Nanobody designs against a thymidylate kinase-like protein from Micrococcaceae

The target is a thymidylate kinase-like domain-containing protein from Micrococcaceae, and the sequence used may be one domain of it. Thymidylate kinases add a phosphate to dTMP, a step in making DNA building blocks. The binder is a nanobody of 113 residues. Both chains are numbered sequentially from their first residue, so antibody numbering schemes do not apply. All structures and outcomes on this page were computed by a structure prediction model; none has been tested at the bench.

Target sequence: MITTEITQRPVHHPKALRFSGTLIVLGIDGSGKSTAVAALVHALKQEDVLAQRVANPAARKWLNHRVANSRFEISRATQDGIESIFRLFNVARNTIKASLFSGVTVMDRHVACQLALRQVRGLPQGRFFLWLALACAKDADVVVLDVGADTAYSRIQQRGEDTETKEFLEASRNAYLEMAARHKWTVISSAQRVDGVVDELLAVLDK

Starting binder sequence: DVQLVESGGGLVQPGGSLRLSCAASESLSSLGALAWYRQGPGEQRELVAVIFSSGDTKYADSVKGRFTISRDNAKNMVYLLMSNLRPEDTAVYYCNRRLRGPWGQGTQVTVSS

Predicted starting complex, target first:
Amino acid sequence: MITTEITQRPVHHPKALRFSGTLIVLGIDGSGKSTAVAALVHALKQEDVLAQRVANPAARKWLNHRVANSRFEISRATQDGIESIFRLFNVARNTIKASLFSGVTVMDRHVACQLALRQVRGLPQGRFFLWLALACAKDADVVVLDVGADTAYSRIQQRGEDTETKEFLEASRNAYLEMAARHKWTVISSAQRVDGVVDELLAVLDK
Amino acid sequence: DVQLVESGGGLVQPGGSLRLSCAASESLSSLGALAWYRQGPGEQRELVAVIFSSGDTKYADSVKGRFTISRDNAKNMVYLLMSNLRPEDTAVYYCNRRLRGPWGQGTQVTVSS
Repeated sequence: MITTEITQRPVHHPKALRFSGTLIVLGIDGSGKSTAVAALVHALKQEDVLAQRVANPAARKWLNHRVANSRFEISRATQDGIESIFRLFNVARNTIKASLFSGVTVMDRHVACQLALRQVRGLPQGRFFLWLALACAKDADVVVLDVGADTAYSRIQQRGEDTETKEFLEASRNAYLEMAARHKWTVISSAQRVDGVVDELLAVLDK
Repeated sequence: DVQLVESGGGLVQPGGSLRLSCAASESLSSLGALAWYRQGPGEQRELVAVIFSSGDTKYADSVKGRFTISRDNAKNMVYLLMSNLRPEDTAVYYCNRRLRGPWGQGTQVTVSS
């Protein structure tokens, strides 16, 4: 036991963890994003690191409902455009929230999710939109949680939820992996136990 | 729990090379990220390199371009190839799967002419 310095506080803090900034977590449905993010925030708080979780939805459910109740048909490209605007608004708001927060902000989804969806749907990426999306993530650590499409599908089925097809999940997975390779984002396997995933996420944050 | 045992340290001349080894008691495929840390005389322990489950790597700026971390899942080994060593690389090197311990005994690397 090393006791030459005793704090007036009840606990010696580990020396290895000094955290602030933004972590963006991407991945297909069924990759365990929500579980991993919740576990990471919990682990950070156990180490007395301020942490918050935010999400960047595209308002897809709300938009689908409005379109279903309307006499107007909206093209897939128009719907994607509206979703992109909602996602960009949420990303901008949460980026400001993160800049005002002294701890770690963990973002569940980001603009890259819409880029992956565009690729799967065969829609144009939009060079200005892509550039803007990357600029918004410039000062953040970006991570892709990867799992095979078959495993993701099985996890969704075990939850009893309506699912995407295996083909959609595989196409989405490939889109995320291609973006990660292009932009040098860290890929973490989520086929492992959640505590292993959390250890890898902590390693990304450790500066 | 998993045991990680460091080896391969020693005395080398500046500009020399060493390969550190980390033997795991379990399959690496069931583990998360594995990392090398170092602690120099009178210094705090610092991260040197990480290898993620995907094979992706991360390096401290002070060692980027000189050190290479790798893993051999068949042998349950993680390696740190250190090239172009400098006196400031002198430290005890530790292999760890978790950033906060428990820490092994480490392996001493001394760079001296």

The site on the target combines a strand, T186 to S189, with a helix that carries the acids D195, D199 and E200 and then the greasy stretch L202 to L205. D206 follows in a loop, and E47 sits on another helix. In the starting model, the binder's CDR2 covered the strand and the helix end: F52 lay against T186, E200, A203 and V204, while S53, S54, D56 and K58 hydrogen-bonded to the target, largely to its backbone. In CDR3, R98 paired with D195 and D199, L99 sat on L202, A203 and D206, and R100 paired with E47. A33 in CDR1 touched E200. Each design below was made from the best design so far and compared with it.

The first design carried S53->H/K58->R, both in CDR2. Its binding to the target was predicted to be weaker than that of the starting design, so it was not carried forward. S53 had hydrogen-bonded to S189 and E200, and K58 to the backbone of A203, V204 and D206. The model gave no reliable placement for the new side chains. Histidine is much bulkier than serine, which may have disturbed a close fit, but the two edits cannot be separated.

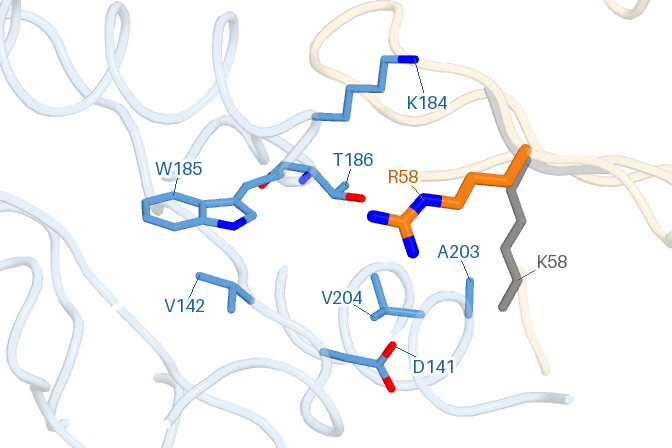
K58->R modelled on the earlier design's pose, near the target's W185, T186, A203 and V204, with the old side chain gray, the new one orange and target residues blue. Only one of the repeated predictions is pictured each time, with dashes for its possible hydrogen bonds; the discussion ignores those that don't recur across predictions.

The next design carried S54->L in CDR2 and L99->R in CDR3. The binder bearing S54->L/L99->R was predicted to engage the target far more tightly, and it became the best design so far. S54 had hydrogen-bonded to the backbone of V187; L54 instead lay against V187, I188 and S189. L99 had rested on L202, A203 and D206; R99 formed a salt bridge with D206, though it also sat near the like-charged R18. The binder shifted on the target as well. Added greasy surface and a new charge pair could both have helped, and the pair does not show which mattered more.

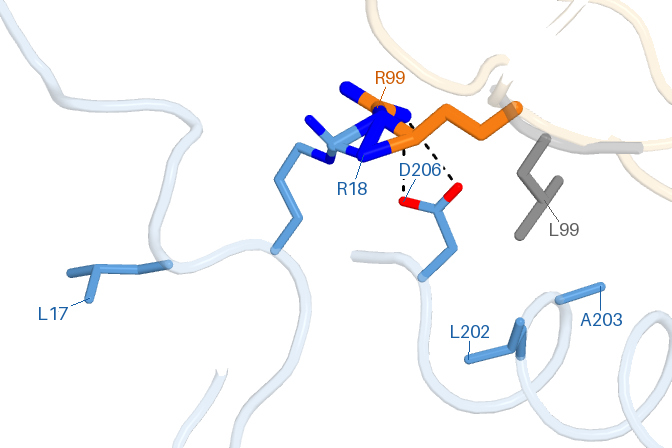
L99->R beside the target's R18, L202, A203 and D206.

Next came V50->L in CDR2 with R98->M in CDR3. The complex between the target and the V50->L/R98->M variant was predicted to bind about as tightly as the best design so far, which stayed in place. L50 kept only a marginal contact with A203. M98 lost the salt bridge with D199 but still touched it and gained A203. With the pose shifted, R100 picked up a salt bridge with D199, which may have offset the charge lost at 98.

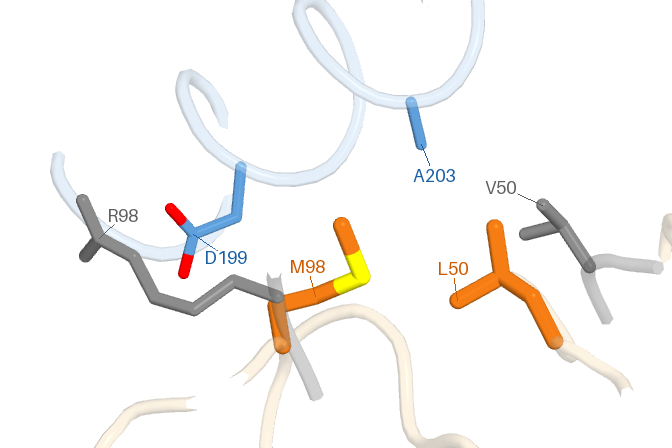
R98->M and V50->L with the target's D199 and A203.

Another design joined F52->Y in CDR2 to R99->N in CDR3. In the simulated complex, the F52->Y/R99->N variant was predicted to bind far less favorably, and it was dropped. Y52 kept all of F52's contacts and added hydrogen bonds to the backbone of A203 and V204. N99 lost the salt bridge with D206 and was left with a slight contact to P14, while R98 swung from D199 to E47. Asparagine carries no charge to pair with D206, a likely part of the loss.

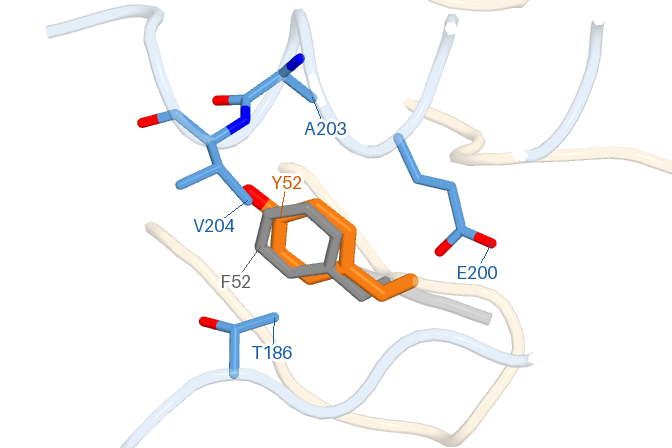
F52->Y against the target's T186, E200, A203 and V204.

F52->Y was then paired with R100->Y in CDR3. Bearing the F52->Y/R100->Y substitutions, the binder was predicted to bind the target far less strongly, and the best design so far was kept. R100 had held a salt bridge with E47. The new contacts could not be read with confidence, but tyrosine cannot replace arginine's positive charge, which may have cost that pairing. What F52->Y contributed is unknown.

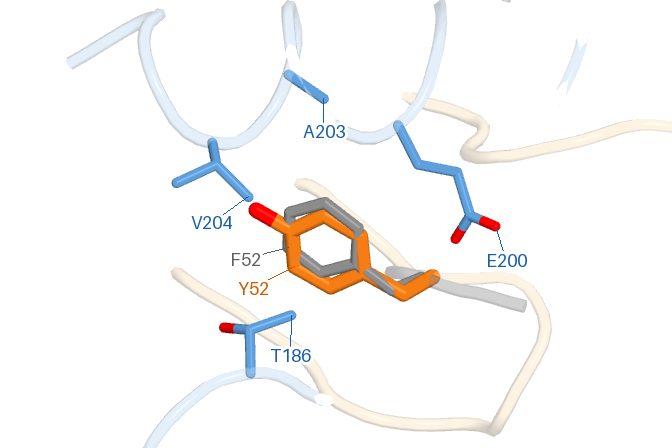
F52->Y, in the design that also carried R100->Y, near the target's T186, E200, A203 and V204.

Two neighboring CDR2 residues changed together in F52->Y/S53->G. Binding to the target was predicted to be far weaker for this variant, and it was not adopted. S53 had hydrogen-bonded to E200 through both its side chain and its backbone. Glycine has no side chain to make the first of these bonds, a plausible part of the loss, although the model did not settle on a dependable arrangement for either new residue.

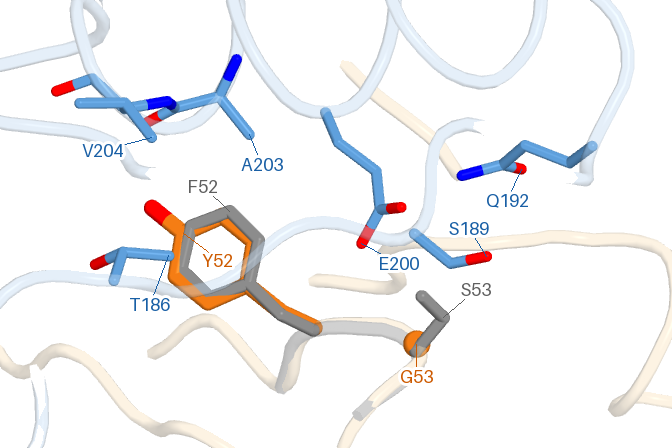
F52->Y and S53->G with the target's T186, S189, E200, A203 and V204.

A33->R in CDR1 was tried with F52->Y. The binder bearing A33->R/F52->Y was predicted to engage the target far less tightly, so the earlier sequence stood. A33 was a small residue resting on E200. Arginine's charge might have suited that acid, but its length may have been too much for the space alanine had filled. The modelled contacts were too uncertain to decide.

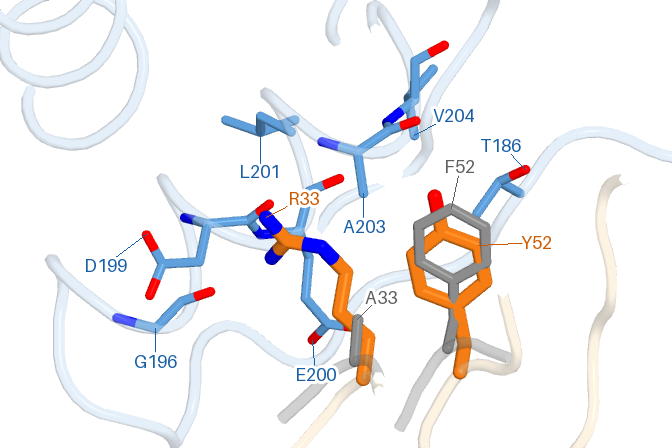
A33->R and F52->Y modelled on the earlier design's pose, near the target's D199, E200, A203 and V204.

K58->L, at the far end of CDR2, was also combined with F52->Y. The complex between the target and the F52->Y/K58->L variant was predicted to bind far less tightly and was set aside. K58 had hydrogen-bonded to the backbone of A203, V204 and D206, despite sitting near the like-charged K207. Leucine's side chain cannot form hydrogen bonds, so those links were probably lost, though no trustworthy pose was available to confirm it.

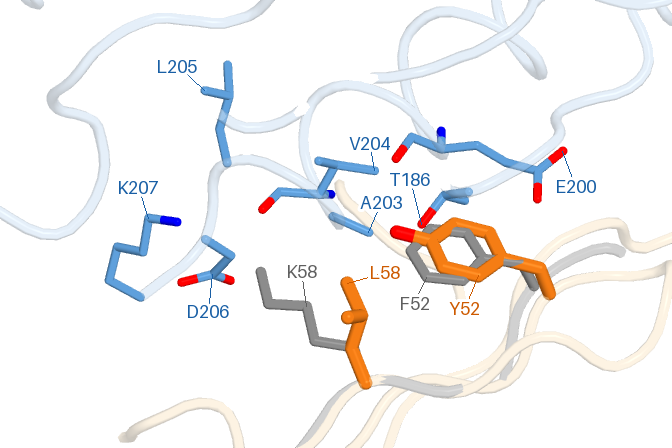
F52->Y and K58->L modelled on the earlier design's pose, near the target's T186, A203, V204, D206 and K207.

The next design carried S29->F in CDR1 and R98->Y in CDR3. In the simulated complex, the S29->F/R98->Y variant was predicted to bind more favorably, and it became the best design so far. Residue 29 had no steady contact with the target before or after. At 98, arginine's salt bridge with D199 gave way to a tyrosine touching D199, L202, A203 and D206, with hydrogen bonds to D206 and the backbone of L202. In the shifted pose, R99 left D206 and paired with E47. Tyrosine's mix of aromatic ring and hydroxyl seems suited to a patch that is part greasy, part acidic.

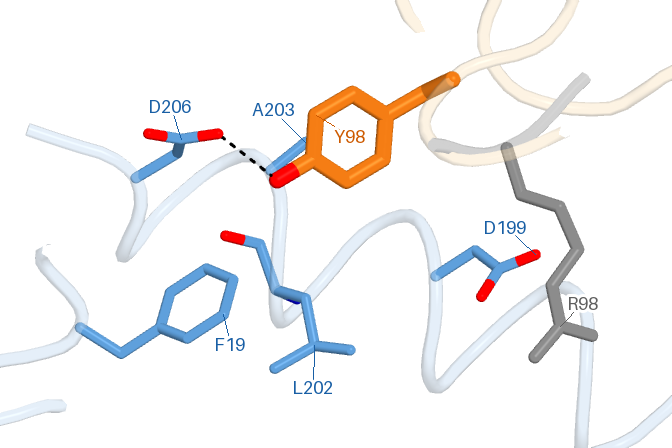
R98->Y with the target's D199, L202, A203 and D206.

F52->W then changed the central CDR2 aromatic on its own. Bearing the F52->W substitution, the binder was predicted to bind the target with about the same strength, so it was not carried forward. W52 kept F52's contacts with T186, E200, A203 and V204, and added I188 and a hydrogen bond to the backbone of E200. Elsewhere, K58 lost its hydrogen bond to V204 and Q44 its contact with P14. These losses may have balanced the larger ring's gains.

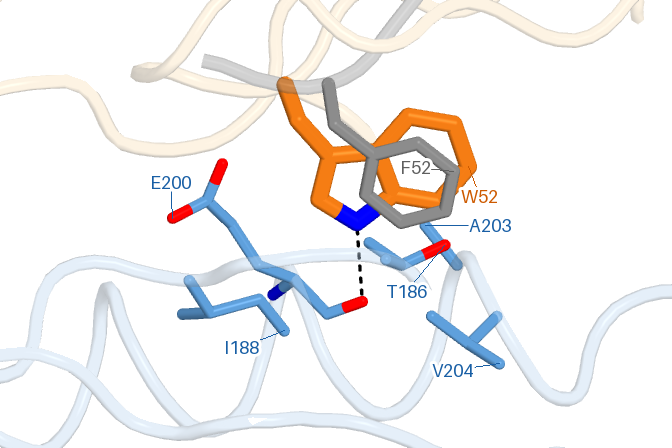
F52->W with the target's T186, I188, E200, A203 and V204.

Y98->R restored the arginine at 98 while leaving F29 in place. Binding to the target was predicted to be far weaker for this variant, and Y98 was kept. R98 touched only D199, losing L202, A203 and both hydrogen bonds, even though R99 returned to D206 and R100 paired with E47. This suggests that tyrosine at 98, rather than F29 alone, carried the earlier improvement.

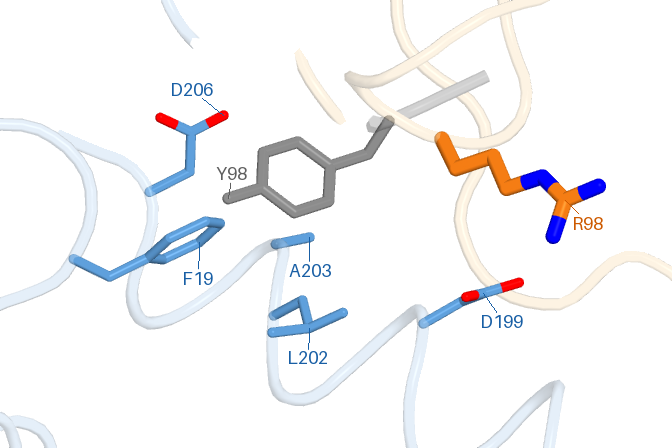
Y98->R with the target's D199, L202, A203 and D206.

D56->N was a single edit in CDR2. The binder bearing D56->N was predicted to engage the target more tightly, and it became the best design so far. N56 kept both of D56's contacts, resting on T186 and hydrogen-bonding to the backbone of V187, while S53 regained its hydrogen bond to S189. The edit removed a negative charge on a binder facing several acids, which may have helped, but the contacts alone do not settle it.

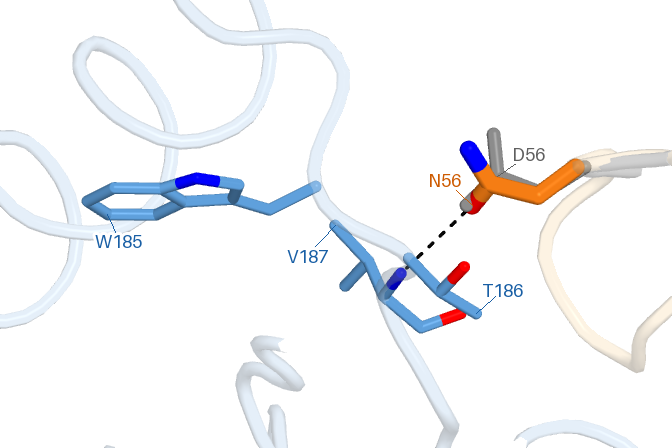
D56->N with the target's W185, T186 and V187.

F52->L in CDR2 was combined with R99->H in CDR3. The complex between the target and the F52->L/R99->H variant was predicted to bind less tightly, and neither edit was kept. L52 held I188 and E200 but lost T186, A203 and V204. R99 had formed salt bridges with E47 and D199; H99 had only faint contact with E47 and L202. Leucine lacks phenylalanine's broad ring, which fits the lost contacts, but the share of each edit is unknown.

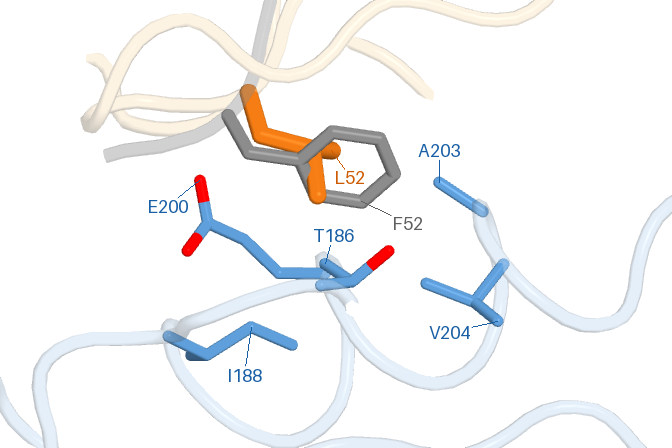
F52->L with the target's T186, I188, E200, A203 and V204.

L54->I tested a subtle change in CDR2. In the simulated complex, the L54->I variant was predicted to bind far less favorably, and L54 stayed. I54 still touched V187, I188 and S189, and the only recorded loss was S53's hydrogen bond to S189. Isoleucine is the same size but branches closer to the backbone, so shape may matter here. The contacts do not account for so large a drop.

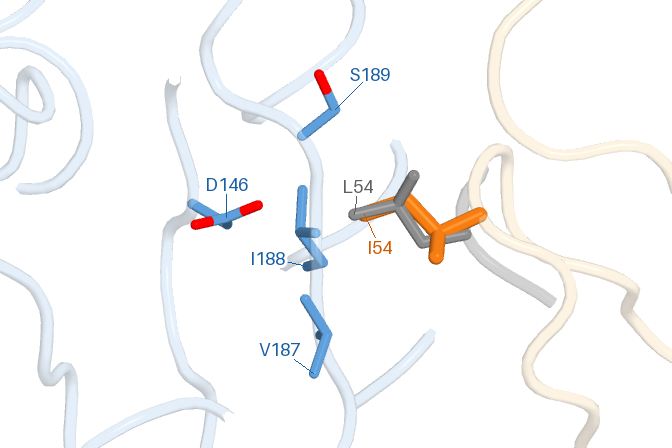
L54->I with the target's V187, I188 and S189.

F52->L returned with K58->Q, also in CDR2. Bearing the F52->L/K58->Q substitutions, the binder was predicted to bind the target less strongly, and it was not carried forward. L52 touched only E200. Q58 kept one hydrogen bond, to the backbone of A203, where K58 had also reached V204 and D206. Glutamine is shorter and uncharged, which may explain its reduced reach. The pose shifted too, and N56 lost its bond to V187.

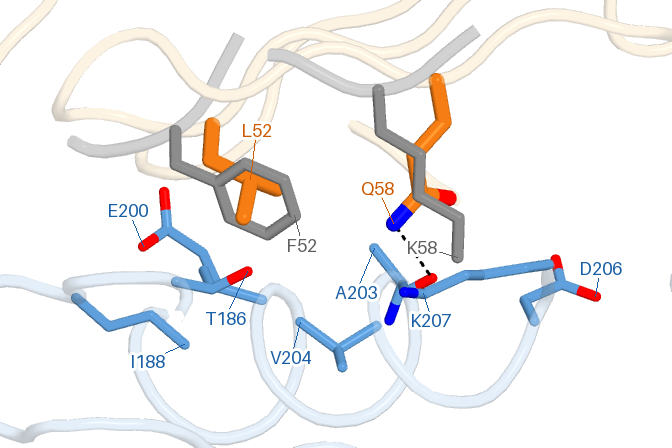
F52->L and K58->Q with the target's T186, E200, A203, V204 and D206.

Y98->I replaced the CDR3 tyrosine with a smaller greasy residue. Binding to the target was predicted to be far weaker for this variant, so Y98 remained. I98 kept D199 and A203 but lost L202 and D206, including the hydrogen bond to D206. Isoleucine has neither an aromatic ring nor a hydroxyl, and both may be useful at this spot.

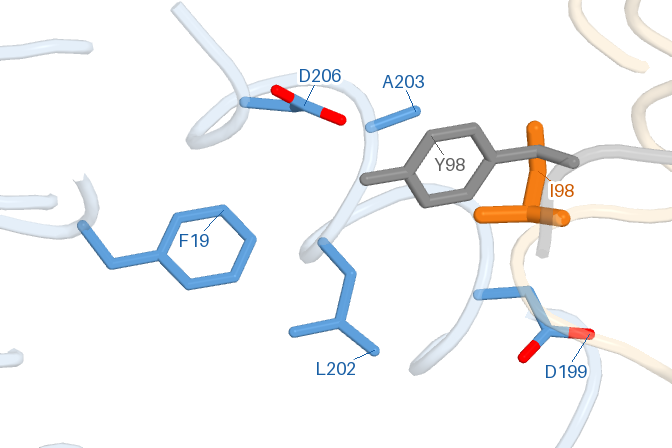
Y98->I with the target's D199, L202, A203 and D206.

The overall best was therefore the design that took up D56->N. It differs from the start by S29->F, S54->L, D56->N, R98->Y and L99->R, and was predicted to bind far more strongly than the starting design.

Final binder sequence: DVQLVESGGGLVQPGGSLRLSCAASESLFSLGALAWYRQGPGEQRELVAVIFSLGNTKYADSVKGRFTISRDNAKNMVYLLMSNLRPEDTAVYYCNRYRRGPWGQGTQVTVSS

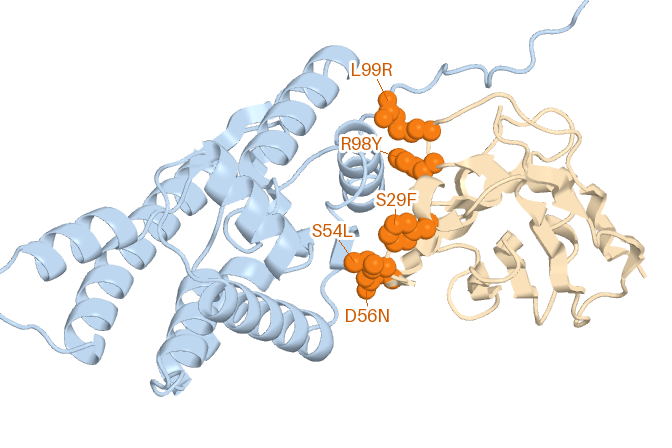
The whole final complex, with the target pale blue, the binder pale orange and the side chains that differ from the start shown as orange spheres.

For this target, the predictions favor a CDR2 that lies along the strand and the end of the helix. Position 52 appears to want a large aromatic: phenylalanine and tryptophan came out about even, while leucine and tyrosine appeared only in weaker pairs, so their own effects are unproven. Position 54 favors leucine over isoleucine. Position 56 favors a neutral, polar asparagine over aspartate. Serine at 53 and lysine at 58 are worth keeping for their hydrogen bonds, though their replacements were tested only alongside other edits.

In CDR3, tyrosine at 98 has the clearest support, since both arginine and isoleucine in its place were predicted to be far weaker. Arginine at 99 can pair with D206, E47 or D199, and arginine at 100 with E47 or D199. Swaps that removed or weakened those charges fell in losing pairs, which supports keeping them without proving it. The predictions advise against trimming the aromatics at 52 and 98, giving up positive charge opposite the target's acids, or assuming that a side chain of similar size or with similar contacts will do equally well.